Side chains at the interface of a nanobody and ribosome-binding factor A

Our target is ribosome-binding factor A from Atribacterota: MKSYRSQRLAELIKREIATMVLSDAADPRIKRMTITHVNITPDLKIARIFVTFPGNKNEVEESFQALLKASRFIRSHISQNIRIRYMPEIEFIYDTSLEKAYQVIDLINQIGRKNGS

We start from this nanobody, numbered sequentially along its chain: ELQLVESGGGLVQAGGSLTVSCAASGRTPDIDAVGWSRQAPGKERELVAGINRSGIALYADSVKGRFTISRDNAKNTLYLQMNSLKPEDTAMYYCAASPDIRISTTLTFRFDYWGQGTQVTVSG

Structure prediction before any mutation:
């Protein structure tokens, strides 16, 4: 169950990360990060941040690896800029929703080609 | 339901190499990421490496450059090639699966399904 507090916190976290990513100090490999959504558990203990990166597979891997290295810094930044009693654990998740949608579309197109002659 | 069975663990000298493997059977539609975690005595379980269905791979800093994760989709098998092994790599190694690869800001990675583990011991 999503509460008003969890929705509010998710919006604040998304905004703070977006601000940090646009800063001149951000690692260039994470500057192109897109946060697709943030999901916070109802008990406010875990914030799941879904992200994508542009580029080919190798570029995506480098960007996500850089995010892994930056994750403690990002949590620290959020905690400094959002006044909350307990900072949730932050989890970054590579968002595959678009990739999965393309896989389904490709399968449908292949079936259509075989059935349409 | 998903079952994960590890094999290939053993004793190896420092500087040596070892490959562990994981056979998966019984899938769920929500599983997109598989990987390896390890737990040394007295320590919390930590991510070693993960890979998703599209081939996007992640590694813990402590193993990057030395370990390589790979999967054989035809055999439904996950591999971890471990080179330049150190005594610090001694741990129970667990095959794991989840909807996605997840990175915790405490560097504790999260998987939803786990195997029983295979012991890797590096003597030095």
């Amino acid at each position: 169950m999503k509460s008003y507090r969890s929705q509010r916190l998710a919006e604040l976290i998304k905004r703070e990360i977006a601000t940090m990513v646009l800063s001149d100090a951000a690692d260039p490999r994470i500057k192109r990060m897109t946060i697709t959504h943030v999901n916070i558990t109802p008990d406010l203990k875990i914030a799941r941040i879904f992200v994508t990166f542009p580029g080919n597979k190798n570029e995506v891997e480098e960007s996500f690896q850089a995010l892994l290295k930056a994750s403690r810094f990002i949590r620290s930044h959020i905690s400094q800029n959002i006044r909350i009693r307990y900072m949730p654990e932050i989890e970054f998740i590579y968002d595959t929703s678009l990739e999965k949608a393309y896989q389904v579309i490709d399968l449908i197109n292949q079936i259509g080609r075989k059935n349409g002659s | 339901e998903l079952q994960l069975v590890e094999s290939g663990g053993g004793l190896v000298q420092a500087g040596g190499s070892l490959t562990v493997s994981c056979a998966a059977s019984g899938r769920t539609p929500d599983i997109d990421a598989v990987g390896w975690s390890r737990q040394a005595p007295g320590k919390e379980r930590e991510l070693v490496a993960g890979i998703n269905r599209s081939g996007i791979a992640l590694y813990a800093d402590s193993v990057k450059g030395r370990f390589t994760i790979s999967r054989d989709n035809a055999k439904n098998t996950l591999y971890l090639q471990m080179n330049s092994l150190k005594p610090e790599d001694t741990a129970m190694y667990y095959c794991a699966a989840s909807p996605d690869i997840r990175i915790s800001t405490t560097l504790t990675f999260r998987f939803d399904y786990w195997g029983q583990g295979t012991q890797v011991t590096v003597s030095g």

Every structure here, and every gain, loss or lack of change in binding, comes from computation rather than measurement.

We begin with I103K, in the nanobody's CDR3 loop, and predicted affinity falls. In the parent, meaning the best design so far, I103 rests against target F64 and L68, while its backbone hydrogen-bonds to that of target F92. The lysine variant cannot be placed reliably, so we can only infer that a charge is unwelcome among these hydrophobic residues. We keep isoleucine.

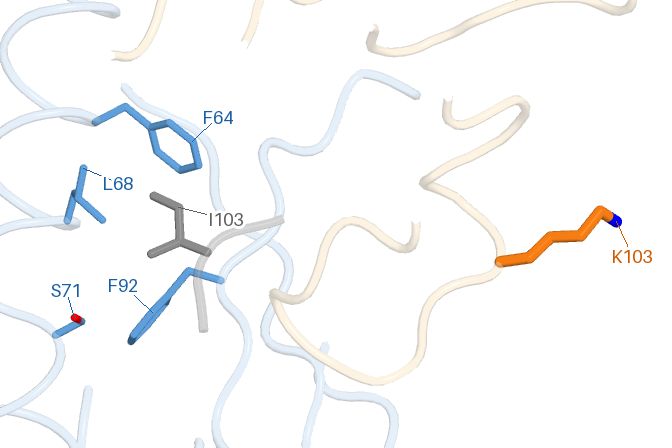
I103K overlaid on the parent's pose, with the old side chain in gray, the new one in orange, and target F64, L68, S71 and F92 in blue. Dashes in these pictures mark polar contacts in a single prediction; the text follows the consensus of the predictions, so the two can differ.

T105N, two residues along, is predicted to impair binding. The parent's threonine sits against target S71, R75 and I90 and pairs its backbone with that of I90. With asparagine, the pose is uncertain. Perhaps the longer, more polar amide fits poorly where a compact, branched side chain sat. Threonine stays.

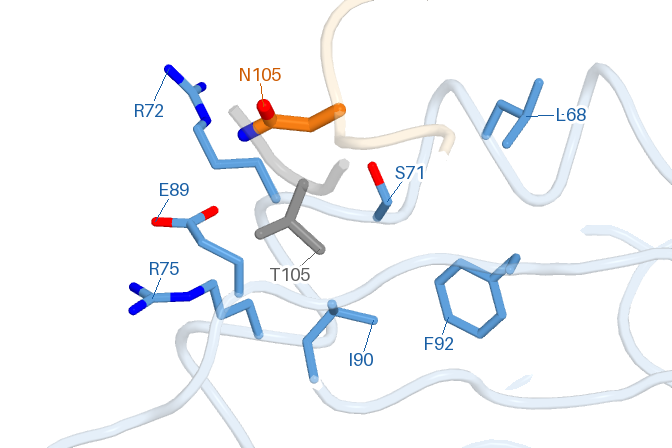
T105N, with target residues including S71, R75, E89 and I90.

Between those positions we try S104F, and predicted affinity decreases. Serine hydrogen-bonds to target E89, and phenylalanine offers a bulky ring with no hydroxyl. That is a plausible cost, though we have no trustworthy pose to check it against. We retain serine.

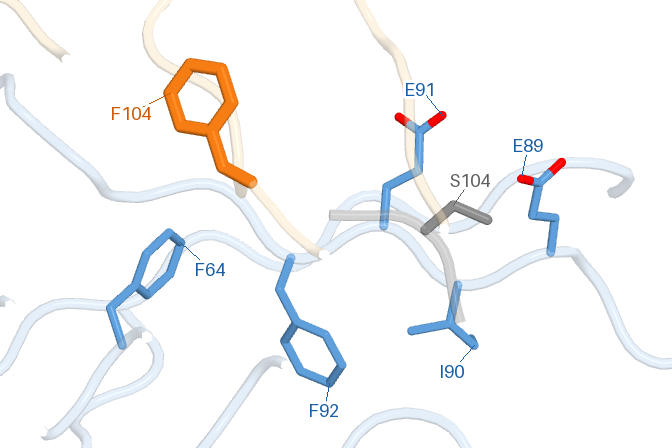
S104F overlaid on the parent's pose, near target E89, I90, E91 and F92.

The mutation T108G, also in CDR3, is predicted to improve binding. Threonine here has no consistent contact with the target, and glycine only grazes target L68. The more telling changes lie nearby, where nanobody T105 now leans on target F92, and nanobody T106 on target R75. Removing the side chain may give the loop room or flexibility to settle closer. This variant becomes the parent.

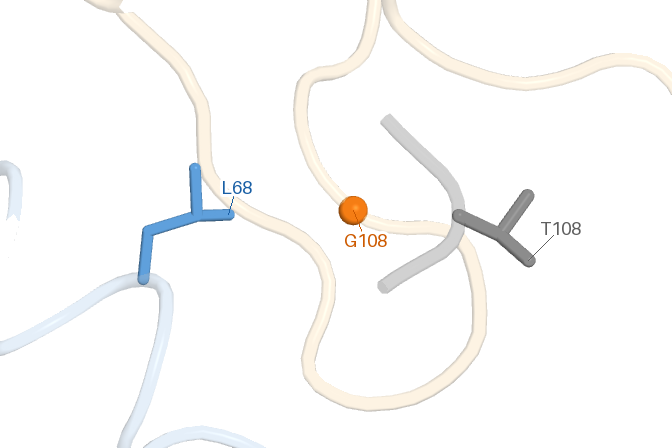
T108G and target L68, with the earlier nanobody overlaid on the variant's pose.

With T106S, predicted affinity is about the same. This CDR3 threonine lies against target R75 and E89, hydrogen-bonds to E89, and uses its backbone to bond to both R72 and E89. Serine keeps only the hydrogen bonds to E89, which suggests that these matter more than the packing a methyl group adds. The parent keeps T106.

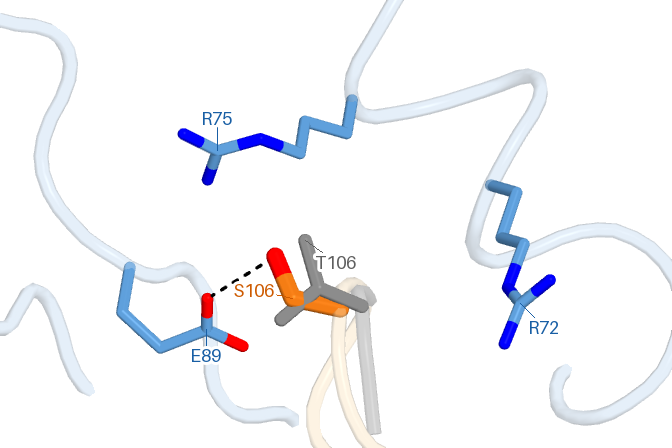
T106S beside target R72, R75 and E89.

Earlier in the same loop comes I101Y, and predicted affinity rises sharply. Isoleucine touches target F64 and pairs its backbone with that of target Y94. Tyrosine preserves those interactions and also packs against Y94. A broad aromatic ring seems able to span these aromatic neighbors in a way the shorter isoleucine cannot. We carry Y101 forward alongside G108.

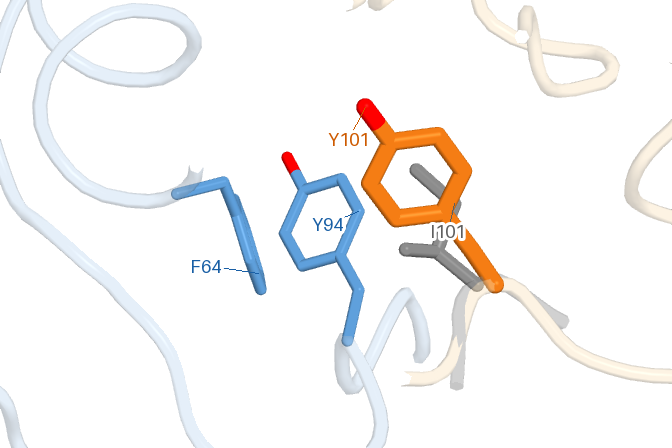
I101Y with target F64 and Y94.

Next door, D100F increases predicted affinity. Both aspartate and phenylalanine contact target I93, so the partner stays the same while the chemistry changes. A nonpolar ring is presumably better company for that hydrocarbon side chain than a carboxylate, which is costly to draw out of water. F100 joins the parent.

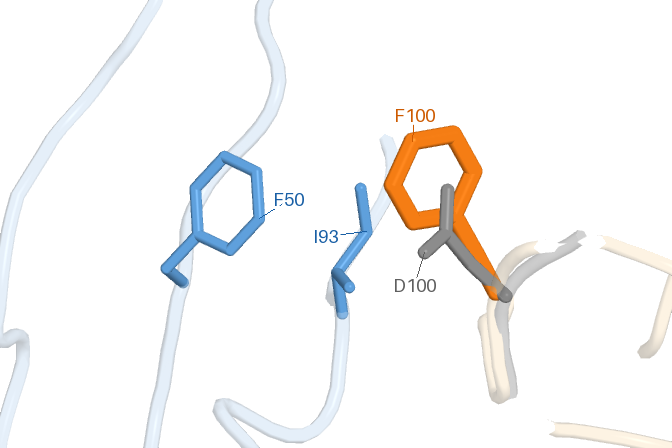
D100F with target F50 and I93.

At the same position, F100I is predicted to impair binding severely. Isoleucine still meets target I93, so the contacts alone do not explain the drop. Since both side chains are hydrophobic, we might infer that the ring's flat shape or longer reach is what counts. We stay with phenylalanine.

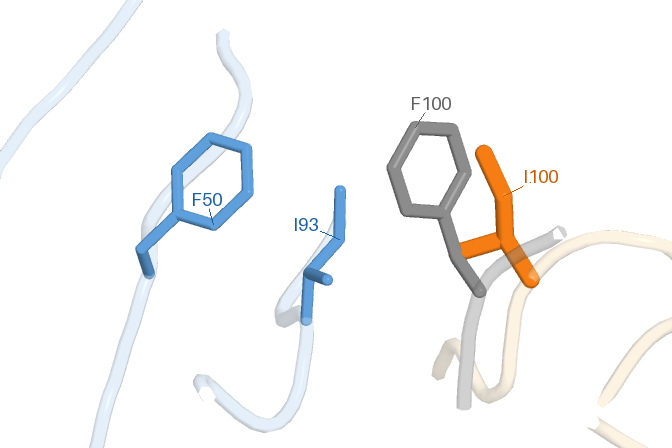
F100I with target F50 and I93.

Now take R102N, also in CDR3, for which predicted affinity decreases. Arginine lies against target I93. Asparagine keeps that contact and adds both packing and a hydrogen bond with target E91. Those additions do not account for the result, though losing a positive charge near an acidic residue might contribute. Arginine remains.

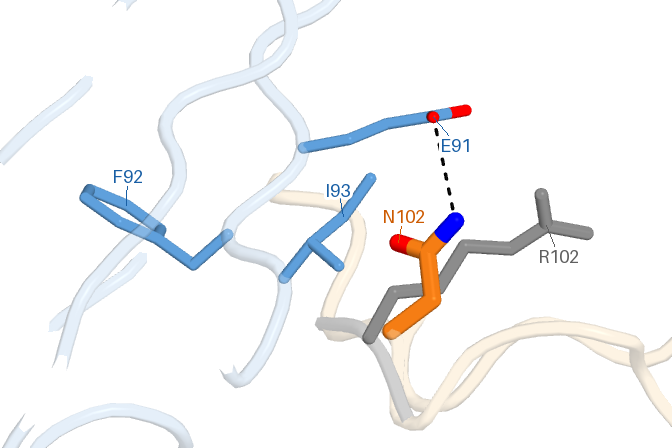
R102N alongside target E91, F92 and I93.

Y101F leaves predicted affinity essentially unchanged. Like tyrosine, phenylalanine nestles against target F64 and Y94 and maintains the backbone pairing with Y94. Because this mutation removes only the hydroxyl, it points to the ring as the useful part. The parent retains tyrosine.

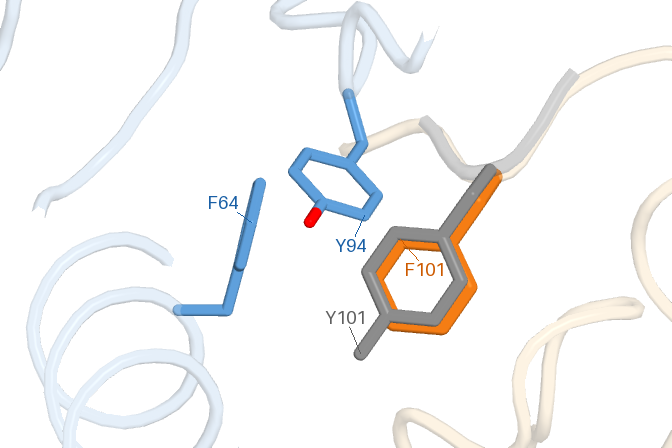
Y101F with target F64 and Y94.

We move to the CDR2 loop with N52Q, and predicted affinity holds steady. Asparagine and glutamine both rest on target Y94. They carry the same amide group, and the site apparently accommodates an extra methylene without benefiting from it. We keep N52.

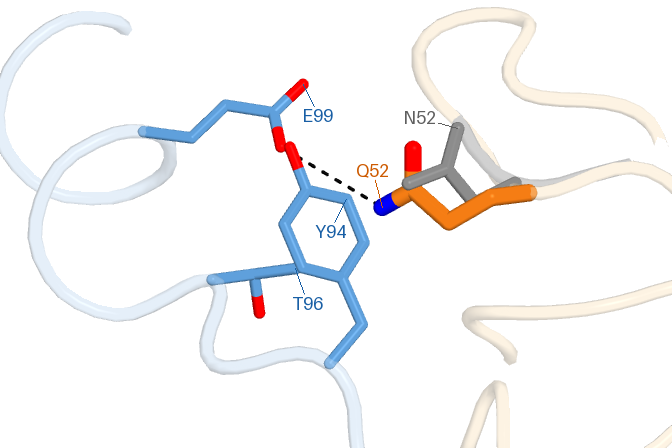
N52Q near target Y94, T96 and E99.

Back in CDR3, G108R makes predicted affinity fall steeply. Where glycine brushes target L68, arginine finds no lasting partner. Meanwhile, nanobody T105 loses its packing against target F92, and nanobody T106 its packing against target R75. These are the very contacts that appeared with glycine, supporting the idea that a side chain here, whether threonine or arginine, hinders the seating of the loop. Glycine stays.

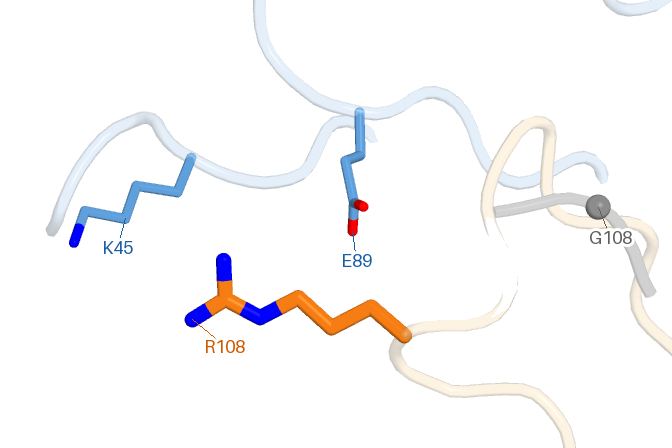
G108R with target K45 and E89, the parent overlaid on the variant's pose.

G55H, in CDR2, is predicted to have little effect on binding. The glycine backbone hydrogen-bonds to target K57, whereas histidine makes only glancing contact with K57 and target E61. That hydrogen bond may be worth little, or the light new contacts may offset its loss. The parent is unchanged.

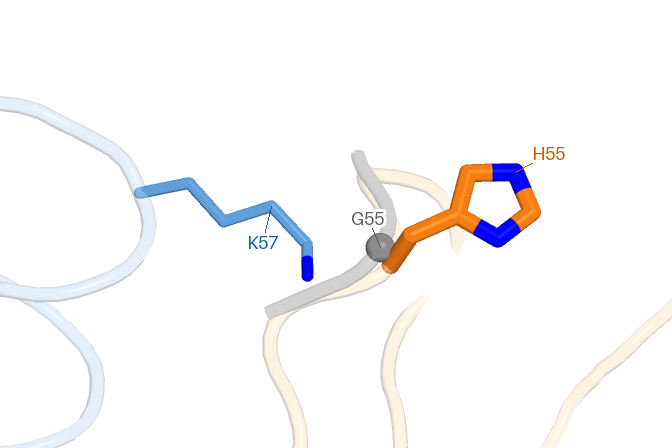
G55H beside target K57.

For the CDR3 mutation I103T, we see a large decrease in predicted affinity. In the current parent, isoleucine fits against target F64, L67 and L68. Threonine retains F64, L68 and the backbone pairing with target F92, but no longer reaches L67. In CDR2, nanobody L58 also loses contact with target L68, and the backbone of nanobody Y59 loses its hydrogen bond to target Q65. Taken with the lysine variant, this suggests a need for nonpolar bulk, which may also help position the neighboring loop. We keep I103.

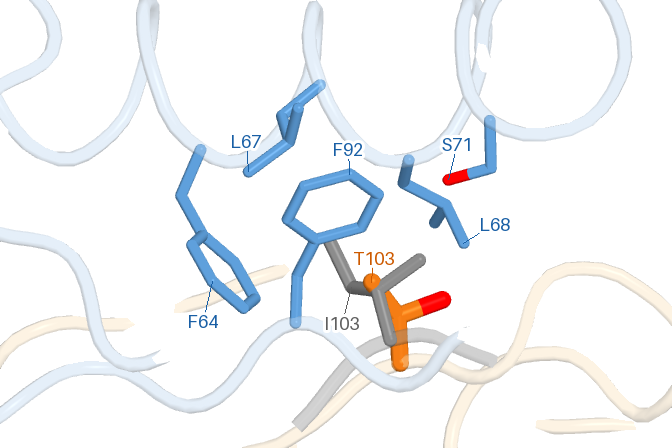
I103T among target F64, L67, L68, S71 and F92.

Y101V is predicted to impair binding greatly. Valine still touches target F64 and Y94 and keeps the backbone pairing with Y94, although nanobody L58 loses its contact with target L68. A small, branched side chain probably covers much less of those aromatic partners. That reading fits the whole series at this position, where tyrosine and phenylalanine are favored over isoleucine and valine. Tyrosine remains.

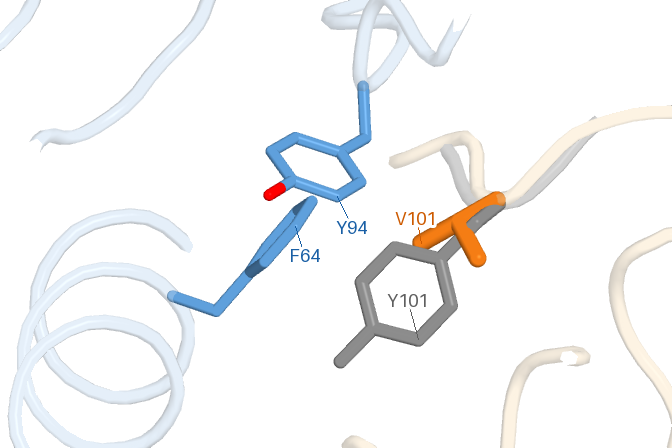
Y101V with target F64 and Y94.

The best design overall is therefore D100F+I101Y+T108G, with a confidently modelled interface and much higher predicted affinity than the start: ELQLVESGGGLVQAGGSLTVSCAASGRTPDIDAVGWSRQAPGKERELVAGINRSGIALYADSVKGRFTISRDNAKNTLYLQMNSLKPEDTAMYYCAASPFYRISTTLGFRFDYWGQGTQVTVSG

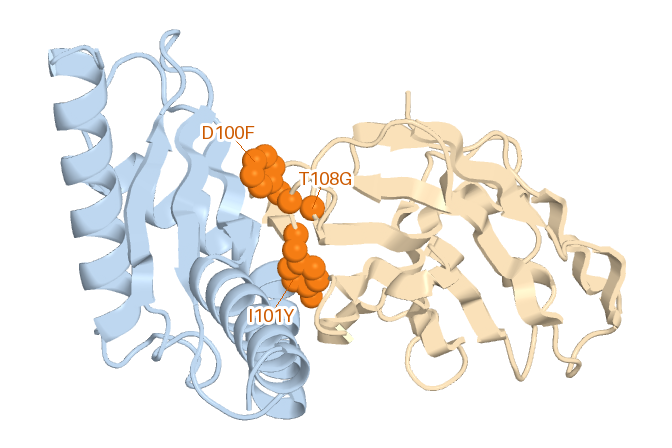
The whole final complex, with the target in pale blue, the nanobody in pale orange, and the D100F+I101Y+T108G positions as orange spheres.

So what does this target want from a binder? The predictions favor a CDR3 that pairs its backbone with the target's strand, through nanobody positions 101, 103 and 105, while covering the hydrophobic surface alongside. They favor phenylalanine at 100 against target I93, tyrosine or phenylalanine at 101 against target F64 and Y94, and isoleucine at 103 against target F64, L67 and L68. Around target E89, they prefer small hydroxyl-bearing residues on the nanobody: serine at 104, threonine at 105 and either at 106. Arginine is preferred to asparagine at 102, and glycine at 108 appears to help its neighbors make contact.

In the model, nanobody I56 and L58 add packing along the target's helix, while nanobody D61 and R110 form salt bridges with target K69 and E91, respectively, though no variant tests their importance. Nanobody positions 52 and 55 tolerate the mutations tried. What the predictions discourage is a branched aliphatic residue in place of the ring at 100 or 101, a charged or polar residue at 103, a bulky ring at 104, an amide at 105, and a side chain at 108, especially one as large as arginine.